Client: A loop tryptophan stands out at the site on my target, a colicin/pyocin immunity protein from Actinomycetes. The binder is an antibody Fv.

Target: MSERERLIEIVQRLMDGDYSSEEEVDSLVAEFQGGVLDPAATELIFWSTDHFDHEPTAAEVVDRALSYSPIEL

Starting design: VH: EVQLVESGGGLVKPGGSLKLSCAASGFTKPGGFMSWVRQSPEKRLEWVATINLVLSETYYPDSVKGRFTISRDNAKNTLYLQMSSLRSDDTAIYYCTRNVKVSIPPDYWGQGTILTVSS VL: DIVVTQSPKFMSTSAGDRVSITCKARQDVRISLNWYQQKPGQSPKLLIYRASNRYTGVPDRFTGSGSGTDFTLTISSVQSEDVADYFCQQDTKYSRTFGAGTKLELK

The two are predicted to dock like this:
Amino acid sequence: MSERERLIEIVQRLMDGDYSSEEEVDSLVAEFQGGVLDPAATELIFWSTDHFDHEPTAAEVVDRALSYSPIEL
Amino acid sequence: EVQLVESGGGLVKPGGSLKLSCAASGFTKPGGFMSWVRQSPEKRLEWVATINLVLSETYYPDSVKGRFTISRDNAKNTLYLQMSSLRSDDTAIYYCTRNVKVSIPPDYWGQGTILTVSS
Amino acid sequence: DIVVTQSPKFMSTSAGDRVSITCKARQDVRISLNWYQQKPGQSPKLLIYRASNRYTGVPDRFTGSGSGTDFTLTISSVQSEDVADYFCQQDTKYSRTFGAGTKLELK
Repeated sequence: MSERERLIEIVQRLMDGDYSSEEEVDSLVAEFQGGVLDPAATELIFWSTDHFDHEPTAAEVVDRALSYSPIEL
Repeated sequence: EVQLVESGGGLVKPGGSLKLSCAASGFTKPGGFMSWVRQSPEKRLEWVATINLVLSETYYPDSVKGRFTISRDNAKNTLYLQMSSLRSDDTAIYYCTRNVKVSIPPDYWGQGTILTVSS
Repeated sequence: DIVVTQSPKFMSTSAGDRVSITCKARQDVRISLNWYQQKPGQSPKLLIYRASNRYTGVPDRFTGSGSGTDFTLTISSVQSEDVADYFCQQDTKYSRTFGAGTKLELK
């Protein structure tokens, strides 16, 4: 399973509420945050309508999160 | 049997303080959002506080920012709204709300508790 | 705060009629517009979320449409149990606002 595929699975579970304990949800969030550079990437999950003009898929959320470029010269 | 039950409303003088409680039961999933929404005597609905249960982030409109604090007690499955510097225009029915799925706005509402702010 | 303007304020109709309620946002809210129903003595119930998605158990006669700034709730054939107040509500991370409501009555 690629890193991208794993992130899609995590986002899908977070979007669906597919977890049964606080420890599980904390682990999912931490793994998602560790896999992306955008410190605000969780907004794409929890406030997706601020960022998309449609209901996004988990793949669209992940691809948007991975396209973040913290360019520094 | 999912339930949200608010309590702690009452009569308070302007400038006073009050803490509302919301007991949540029957929810099998952690996470989601919980909020307080109030309804004025004129039937106007207003969002006054939200907590993201996953991220523990809180949000308030300018009308109550600095006066109201949303919090929860994980051990008791209870949501709180601490209110201070109360004004007559805070008079309302206060509803506790919840949504578990991220894409669905508050789909669980309590029955409300009445706050009256009057001299 | 993003103001949403709801019309009409009052609607008197006959059972079986088609009715529409509109909600206009002062700025683009994309699809972030929900509809709630409130019957006398009850708390609000979710009908439509994210402009057009019918909540579980909501009859097919309720339809939401629109995007951006203009949104509509349509009841294709009003039933007696639809007598209620209806509210639109937009939410973004920093702004959550309700319309003033529409009271639907039967003649």

How do they meet?

Consultant: All structures and binding outcomes here are computed predictions, not measurements. Numbering is sequential along each chain; H: and L: mark the binder's heavy and light chains, and target residues have no prefix.

That tryptophan is Trp47, which meets H:Phe33, H:Tyr59 and L:Lys93. Beside it, Phe46 lies against H:Phe33, H:Val54, H:Leu55 and H:Val102. The light chain faces a polar, acidic stretch from Ser48 to Glu55. Each candidate is compared with the reference, the best design so far.

Client: Following H:Asn52 to Asp and L:Arg96 to Lys, how does the binder compare with the reference?

Consultant: It is predicted to bind worse. H:Asn52 grazes Phe46 and Trp47, whereas Asp makes no lasting contact. L:Lys96 sits more firmly against Trp47 than Arg does, but H:Leu55 leaves Thr42. A carboxylate may be costly beside those aromatic rings, though neither mutation is tested alone.

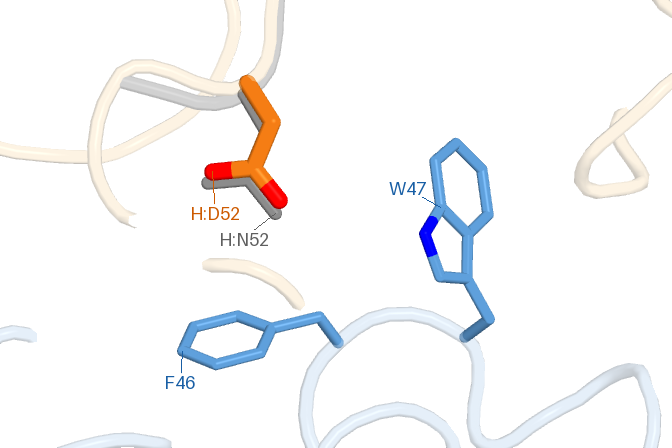
H:Asn52 to Asp near Phe46 and Trp47, with the old side chain gray, the new one orange and target residues blue. Throughout, dashed lines are the polar contacts of just the one model drawn; the text follows the consensus of the predictions, so the two can differ.

Client: Is L:Ser32 to Thr with L:Arg96 to Tyr an upgrade?

Consultant: No, a predicted downgrade. The tyrosine rests against Trp47, which Arg only brushes. L:Thr32 still touches Thr49 but lacks serine's hydrogen bond to it, and L:Ile31 slips off Thr49. The added methyl group may fit poorly there.

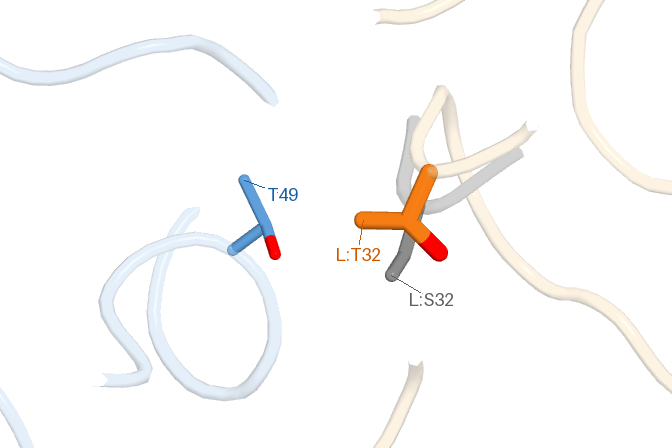
L:Ser32 to Thr beside Thr49.

Client: How does the candidate with H:Gly31 to Ser and L:Ile31 to Ser fare?

Consultant: It fares far worse in the predictions. L:Ile31 lies against Thr49 and His54, while the smaller serine merely skims Asp53. At H:31, either residue only brushes Tyr19, but neighbouring H:Pro30 loses Ser20, Ser21 and Glu22. Lost packing in both chains may outweigh gains elsewhere, such as H:Leu55 reaching Val29.

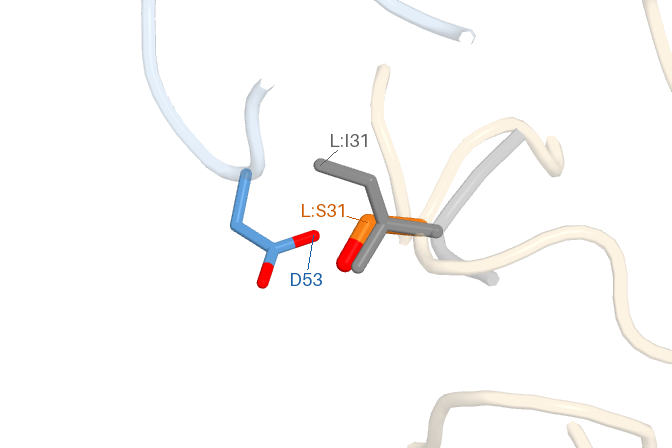
L:Ile31 to Ser near Asp53, with the old binder laid onto the new pose.

Client: Would H:Leu55 to His with H:Tyr59 to Arg bind better or worse?

Consultant: Far worse than the reference, as modelled. Histidine keeps leucine's contacts with Thr42 and Phe46 and adds Val29. Arginine stays on Trp47 and adds salt bridges to Glu43 and Asp50. However, H:Glu57 approaches the like-charged Glu43, and L:Arg30 loses its hydrogen bond to the Asp50 backbone. Burying polar groups against the aromatic patch may also cost more than the new contacts return.

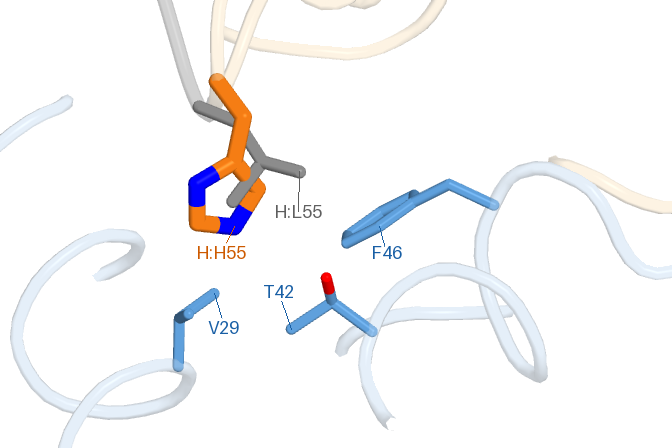
H:Leu55 to His among Val29, Thr42 and Phe46.

Client: Does binding get worse or better with H:Tyr59 to Arg and H:Lys101 to Glu?

Consultant: Much worse, the predictions suggest. Arginine again keeps the Trp47 contact and pairs with Asp50. H:Lys101 lies against Asp16, and glutamate puts a negative charge in that spot. Repulsion is plausible, but H:Arg59 also appears in the previous steep drop and may share the blame.

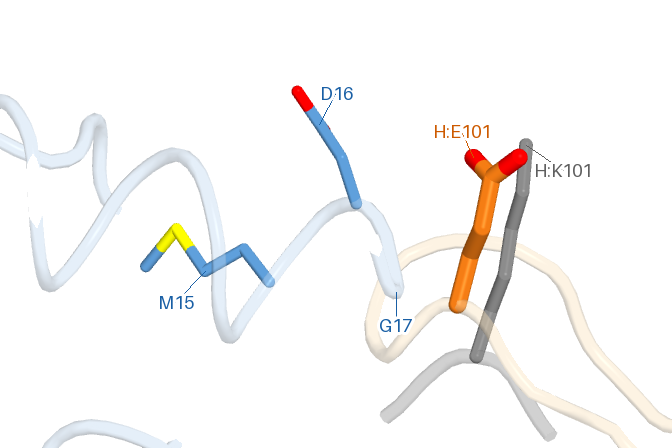
H:Lys101 to Glu near Met15, Asp16 and Gly17.

Client: Following L:Arg30 to His and L:Ile31 to Leu, how does the binder compare with the reference?

Consultant: It is predicted to bind worse. Histidine keeps Asp53 but loses arginine's contact with Phe52 and its hydrogen bond to the Asp50 backbone. Leucine gives up Thr49 and His54, and L:Arg50 loses its hydrogen bond to Ser48. Reach and side-chain shape both seem to matter in this first light-chain loop.

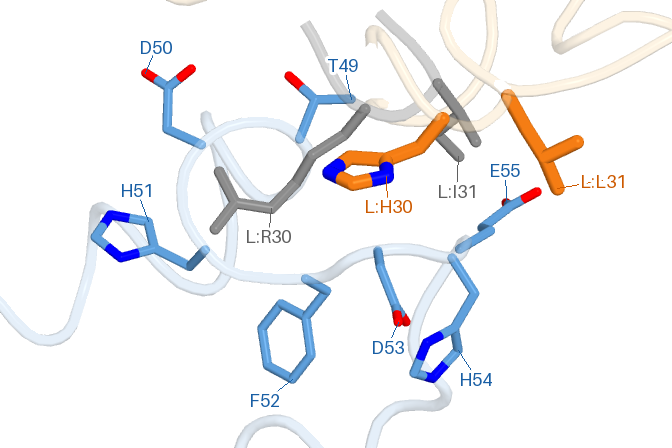
L:Arg30 to His and L:Ile31 to Leu along the stretch from Thr49 to Glu55.

Client: Is H:Tyr59 to Leu with L:Asp91 to Asn an upgrade?

Consultant: Yes, a predicted upgrade, and both mutations enter the reference. Leucine takes over tyrosine's contact with Trp47. L:Asp91 lightly touches Thr49, and Asn brushes Trp47 as well. Such similar contacts do not explain the gain, though shedding a negative charge near an acidic surface could help.

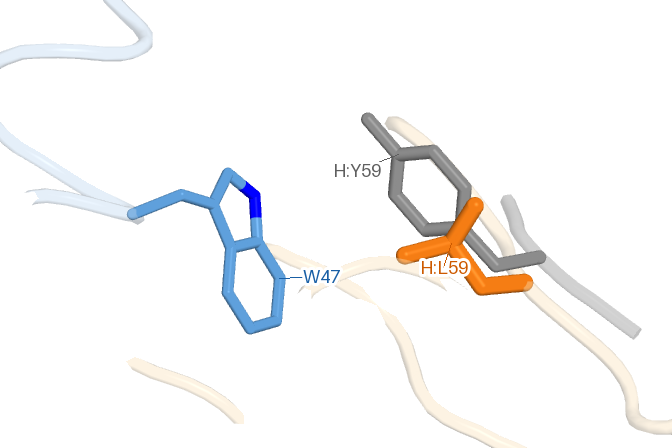
H:Tyr59 to Leu beside Trp47.

Client: How does H:Val102 to Ile with L:Ser32 to Thr fare against that reference?

Consultant: It is expected to fare worse. Isoleucine holds Phe46 but trades Met15 for Ile45. L:Thr32 again forfeits the hydrogen bond to Thr49, which also loses contact with L:Ile31 and L:Arg50. The repeat casts suspicion on threonine without isolating it.

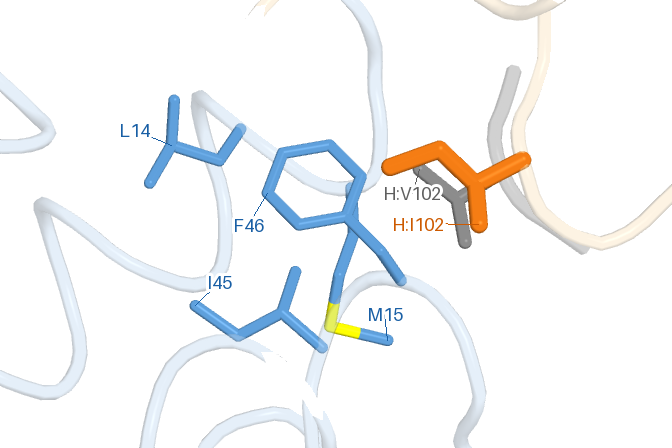
H:Val102 to Ile among Leu14, Met15, Ile45 and Phe46.

Client: Would L:Arg30 to Gln with L:Thr92 to Ser bind better or worse?

Consultant: Worse, by prediction. In this reference, L:Arg30 forms a salt bridge with Asp53 and a hydrogen bond to the Asp50 backbone; neutral glutamine just leans on Asp53. L:Ser32 also loses its hydrogen bond to Thr49. Position L:92 stays marginal, so losing arginine is the likelier cause.

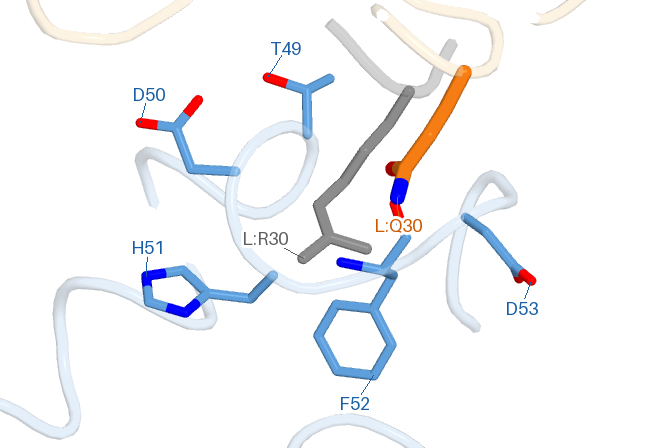
L:Arg30 to Gln near Asp50, His51 and Asp53.

Client: Does binding get worse or better with H:Thr28 to Ser and L:Lys93 to Leu?

Consultant: Far worse, as computed. The serine gives up only a glancing touch on Ser20. Leucine preserves lysine's packing against Glu43 and Trp47 and its backbone hydrogen bond to Asp50, but cannot form the salt bridge to Glu43. That charge pair probably matters.

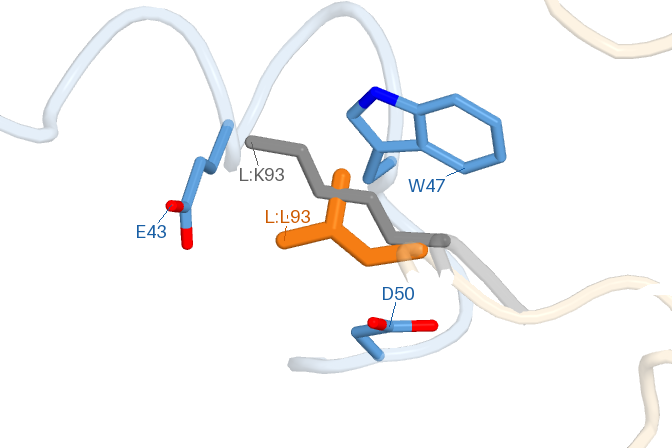
L:Lys93 to Leu with Glu43, Trp47 and Asp50.

Client: Following H:Glu57 to Leu and L:Lys93 to Arg, how does the binder compare?

Consultant: It is predicted to bind far worse. Arginine retains lysine's contacts, including the Glu43 salt bridge, and leucine settles against Trp47, which glutamate hardly reaches. The contacts do not account for this drop, and either mutation could be responsible.

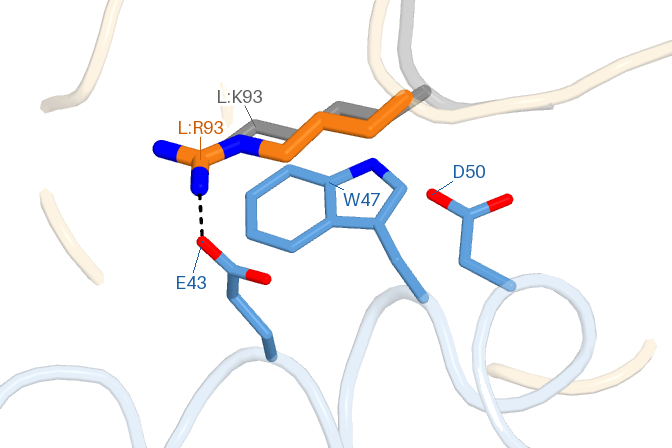
L:Lys93 to Arg with Glu43, Trp47 and Asp50.

Client: Is H:Ile104 to Val with L:Ile31 to Thr an upgrade?

Consultant: Yes, a predicted upgrade, and it becomes the reference. Neither residue at H:104 holds onto the target. L:Thr31 exchanges packing on Thr49 and His54 for contact with Asp53 and a hydrogen bond to its backbone. Threonine's branched shape may position the hydroxyl as the earlier serine could not. Elsewhere, H:Asn52 gains Phe46 and H:Val54 gains Tyr19, while H:Pro30 leaves Ser20 through Glu22, so an indirect effect of H:Val104 remains possible.

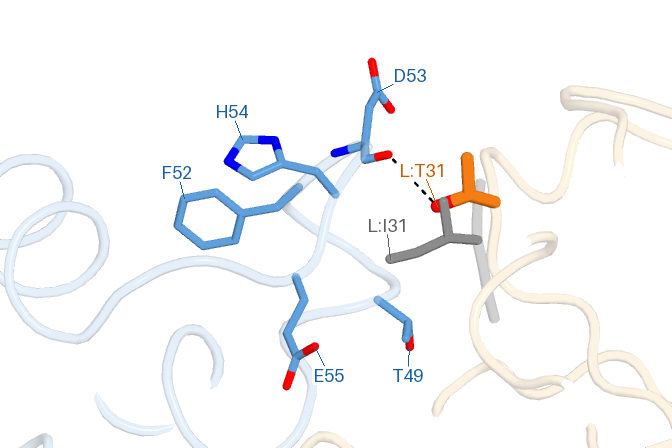
L:Ile31 to Thr near Thr49, Asp53 and His54.

Client: How does L:Arg30 to Lys with L:Ser32 to Asn fare?

Consultant: Much worse in the modelling. Lysine touches Asp53 without reproducing arginine's salt bridge. Asparagine stays against Thr49 and adds a hydrogen bond to its backbone, but H:Asn52, H:Val54 and H:Val102 lose Phe46, Tyr19 and Ile45 respectively. Positive charge alone seems insufficient at L:30, and extra bulk at L:32 may shift the pose.

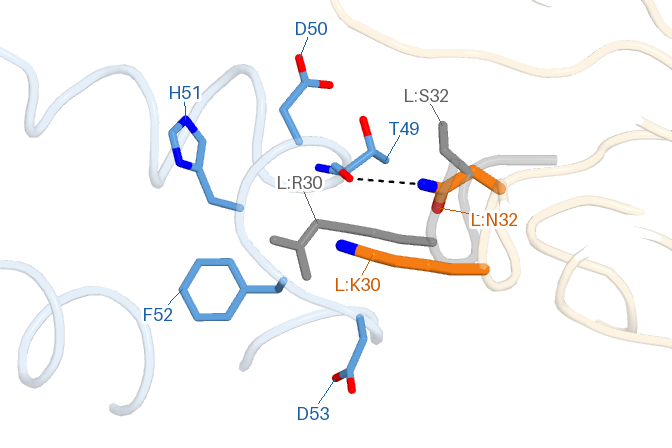
L:Arg30 to Lys and L:Ser32 to Asn along the stretch from Thr49 to Asp53.

Client: Would L:Arg50 to Tyr with L:Thr92 to Gln bind better or worse?

Consultant: Better, by prediction, so both are carried forward. Tyrosine keeps arginine's hydrogen bonds to Ser48 and its packing on Thr49, His54 and Glu55. It bonds to the backbone of Thr49 instead of Phe52 and His54, and also reaches Asp53. Nearby, L:Tyr49 and L:Asn53 gain contacts with Glu55. Position L:92 remains peripheral, so the ring's fit along this loop is the likelier explanation, though it is not isolated.

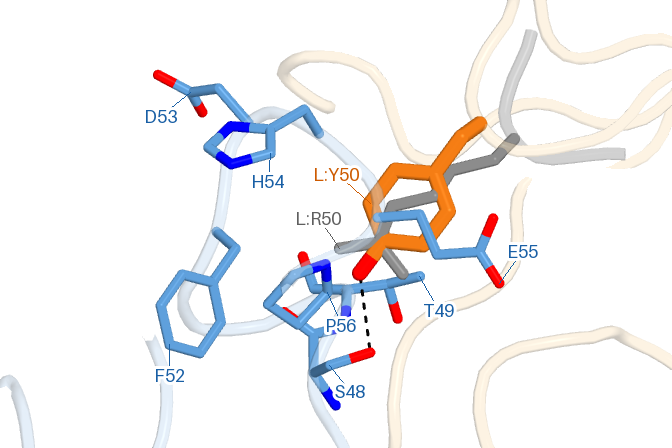
L:Arg50 to Tyr among Ser48, Thr49 and Phe52 through Pro56.

Client: Does binding get worse or better with H:Val54 to Thr and H:Ser103 to Asn?

Consultant: Worse is the expectation. Threonine keeps Val25 and Phe46 but replaces packing on Tyr19 with a hydrogen bond, while the H:Pro30 backbone loses its own bond to Tyr19. Asparagine moves serine's hydrogen bond from Glu55 to Ser48. A hydroxyl may be ill suited to the greasy surroundings of H:54, or the Glu55 bond may be missed.

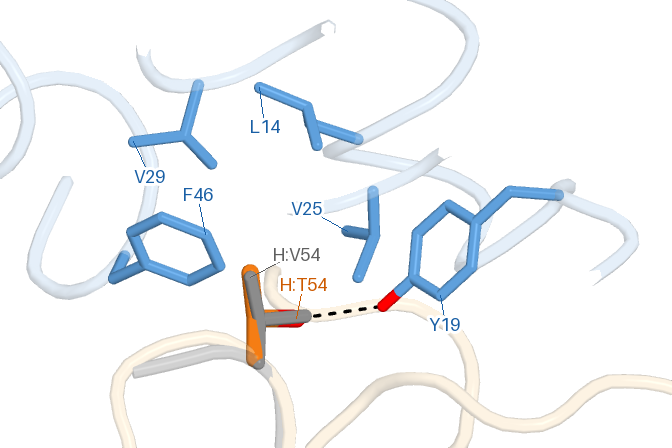
H:Val54 to Thr among Tyr19, Val25 and Phe46.

Client: Which design is best overall?

Consultant: The one carrying H:Tyr59 to Leu, H:Ile104 to Val, L:Ile31 to Thr, L:Arg50 to Tyr, L:Asp91 to Asn and L:Thr92 to Gln. It is predicted to bind far better than the start, with a confidently modelled interface.

Final design: VH: EVQLVESGGGLVKPGGSLKLSCAASGFTKPGGFMSWVRQSPEKRLEWVATINLVLSETLYPDSVKGRFTISRDNAKNTLYLQMSSLRSDDTAIYYCTRNVKVSVPPDYWGQGTILTVSS VL: DIVVTQSPKFMSTSAGDRVSITCKARQDVRTSLNWYQQKPGQSPKLLIYYASNRYTGVPDRFTGSGSGTDFTLTISSVQSEDVADYFCQQNQKYSRTFGAGTKLELK

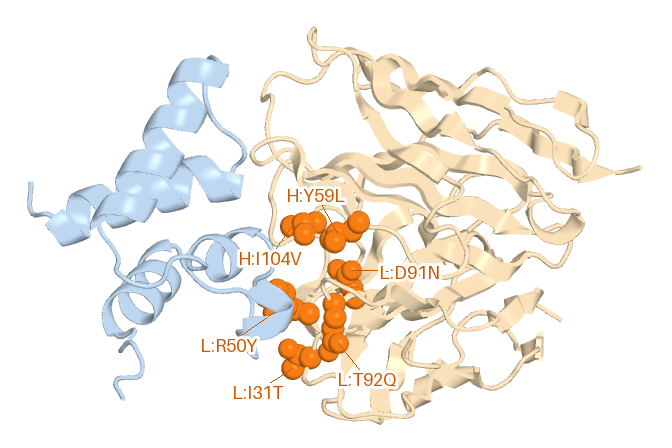
The final complex, with the target pale blue, the binder pale orange and side chains that differ from the start as orange spheres.

Client: What does this target want from a binder?

Consultant: The predictions favor nonpolar cover for Phe46 and Trp47, from H:Phe33, H:Val54, H:Leu55, H:Leu59 and H:Val102. Around that patch they favor specific charge pairs: L:Lys93 with Glu43, L:Arg30 with Asp53 and H:Lys101 with Glu55. Along Ser48 to Glu55, they favor hydrogen bonds from L:Thr31, L:Tyr50 and H:Ser103, with a small serine at L:32.

Because the mutations come in pairs, each preference is an inference. Still, the predictions argue against adding acidic residues near the site, making H:54 or H:55 polar, placing arginine at H:59, enlarging L:Ser32, or replacing L:Arg30 or L:Lys93, even with another positive side chain.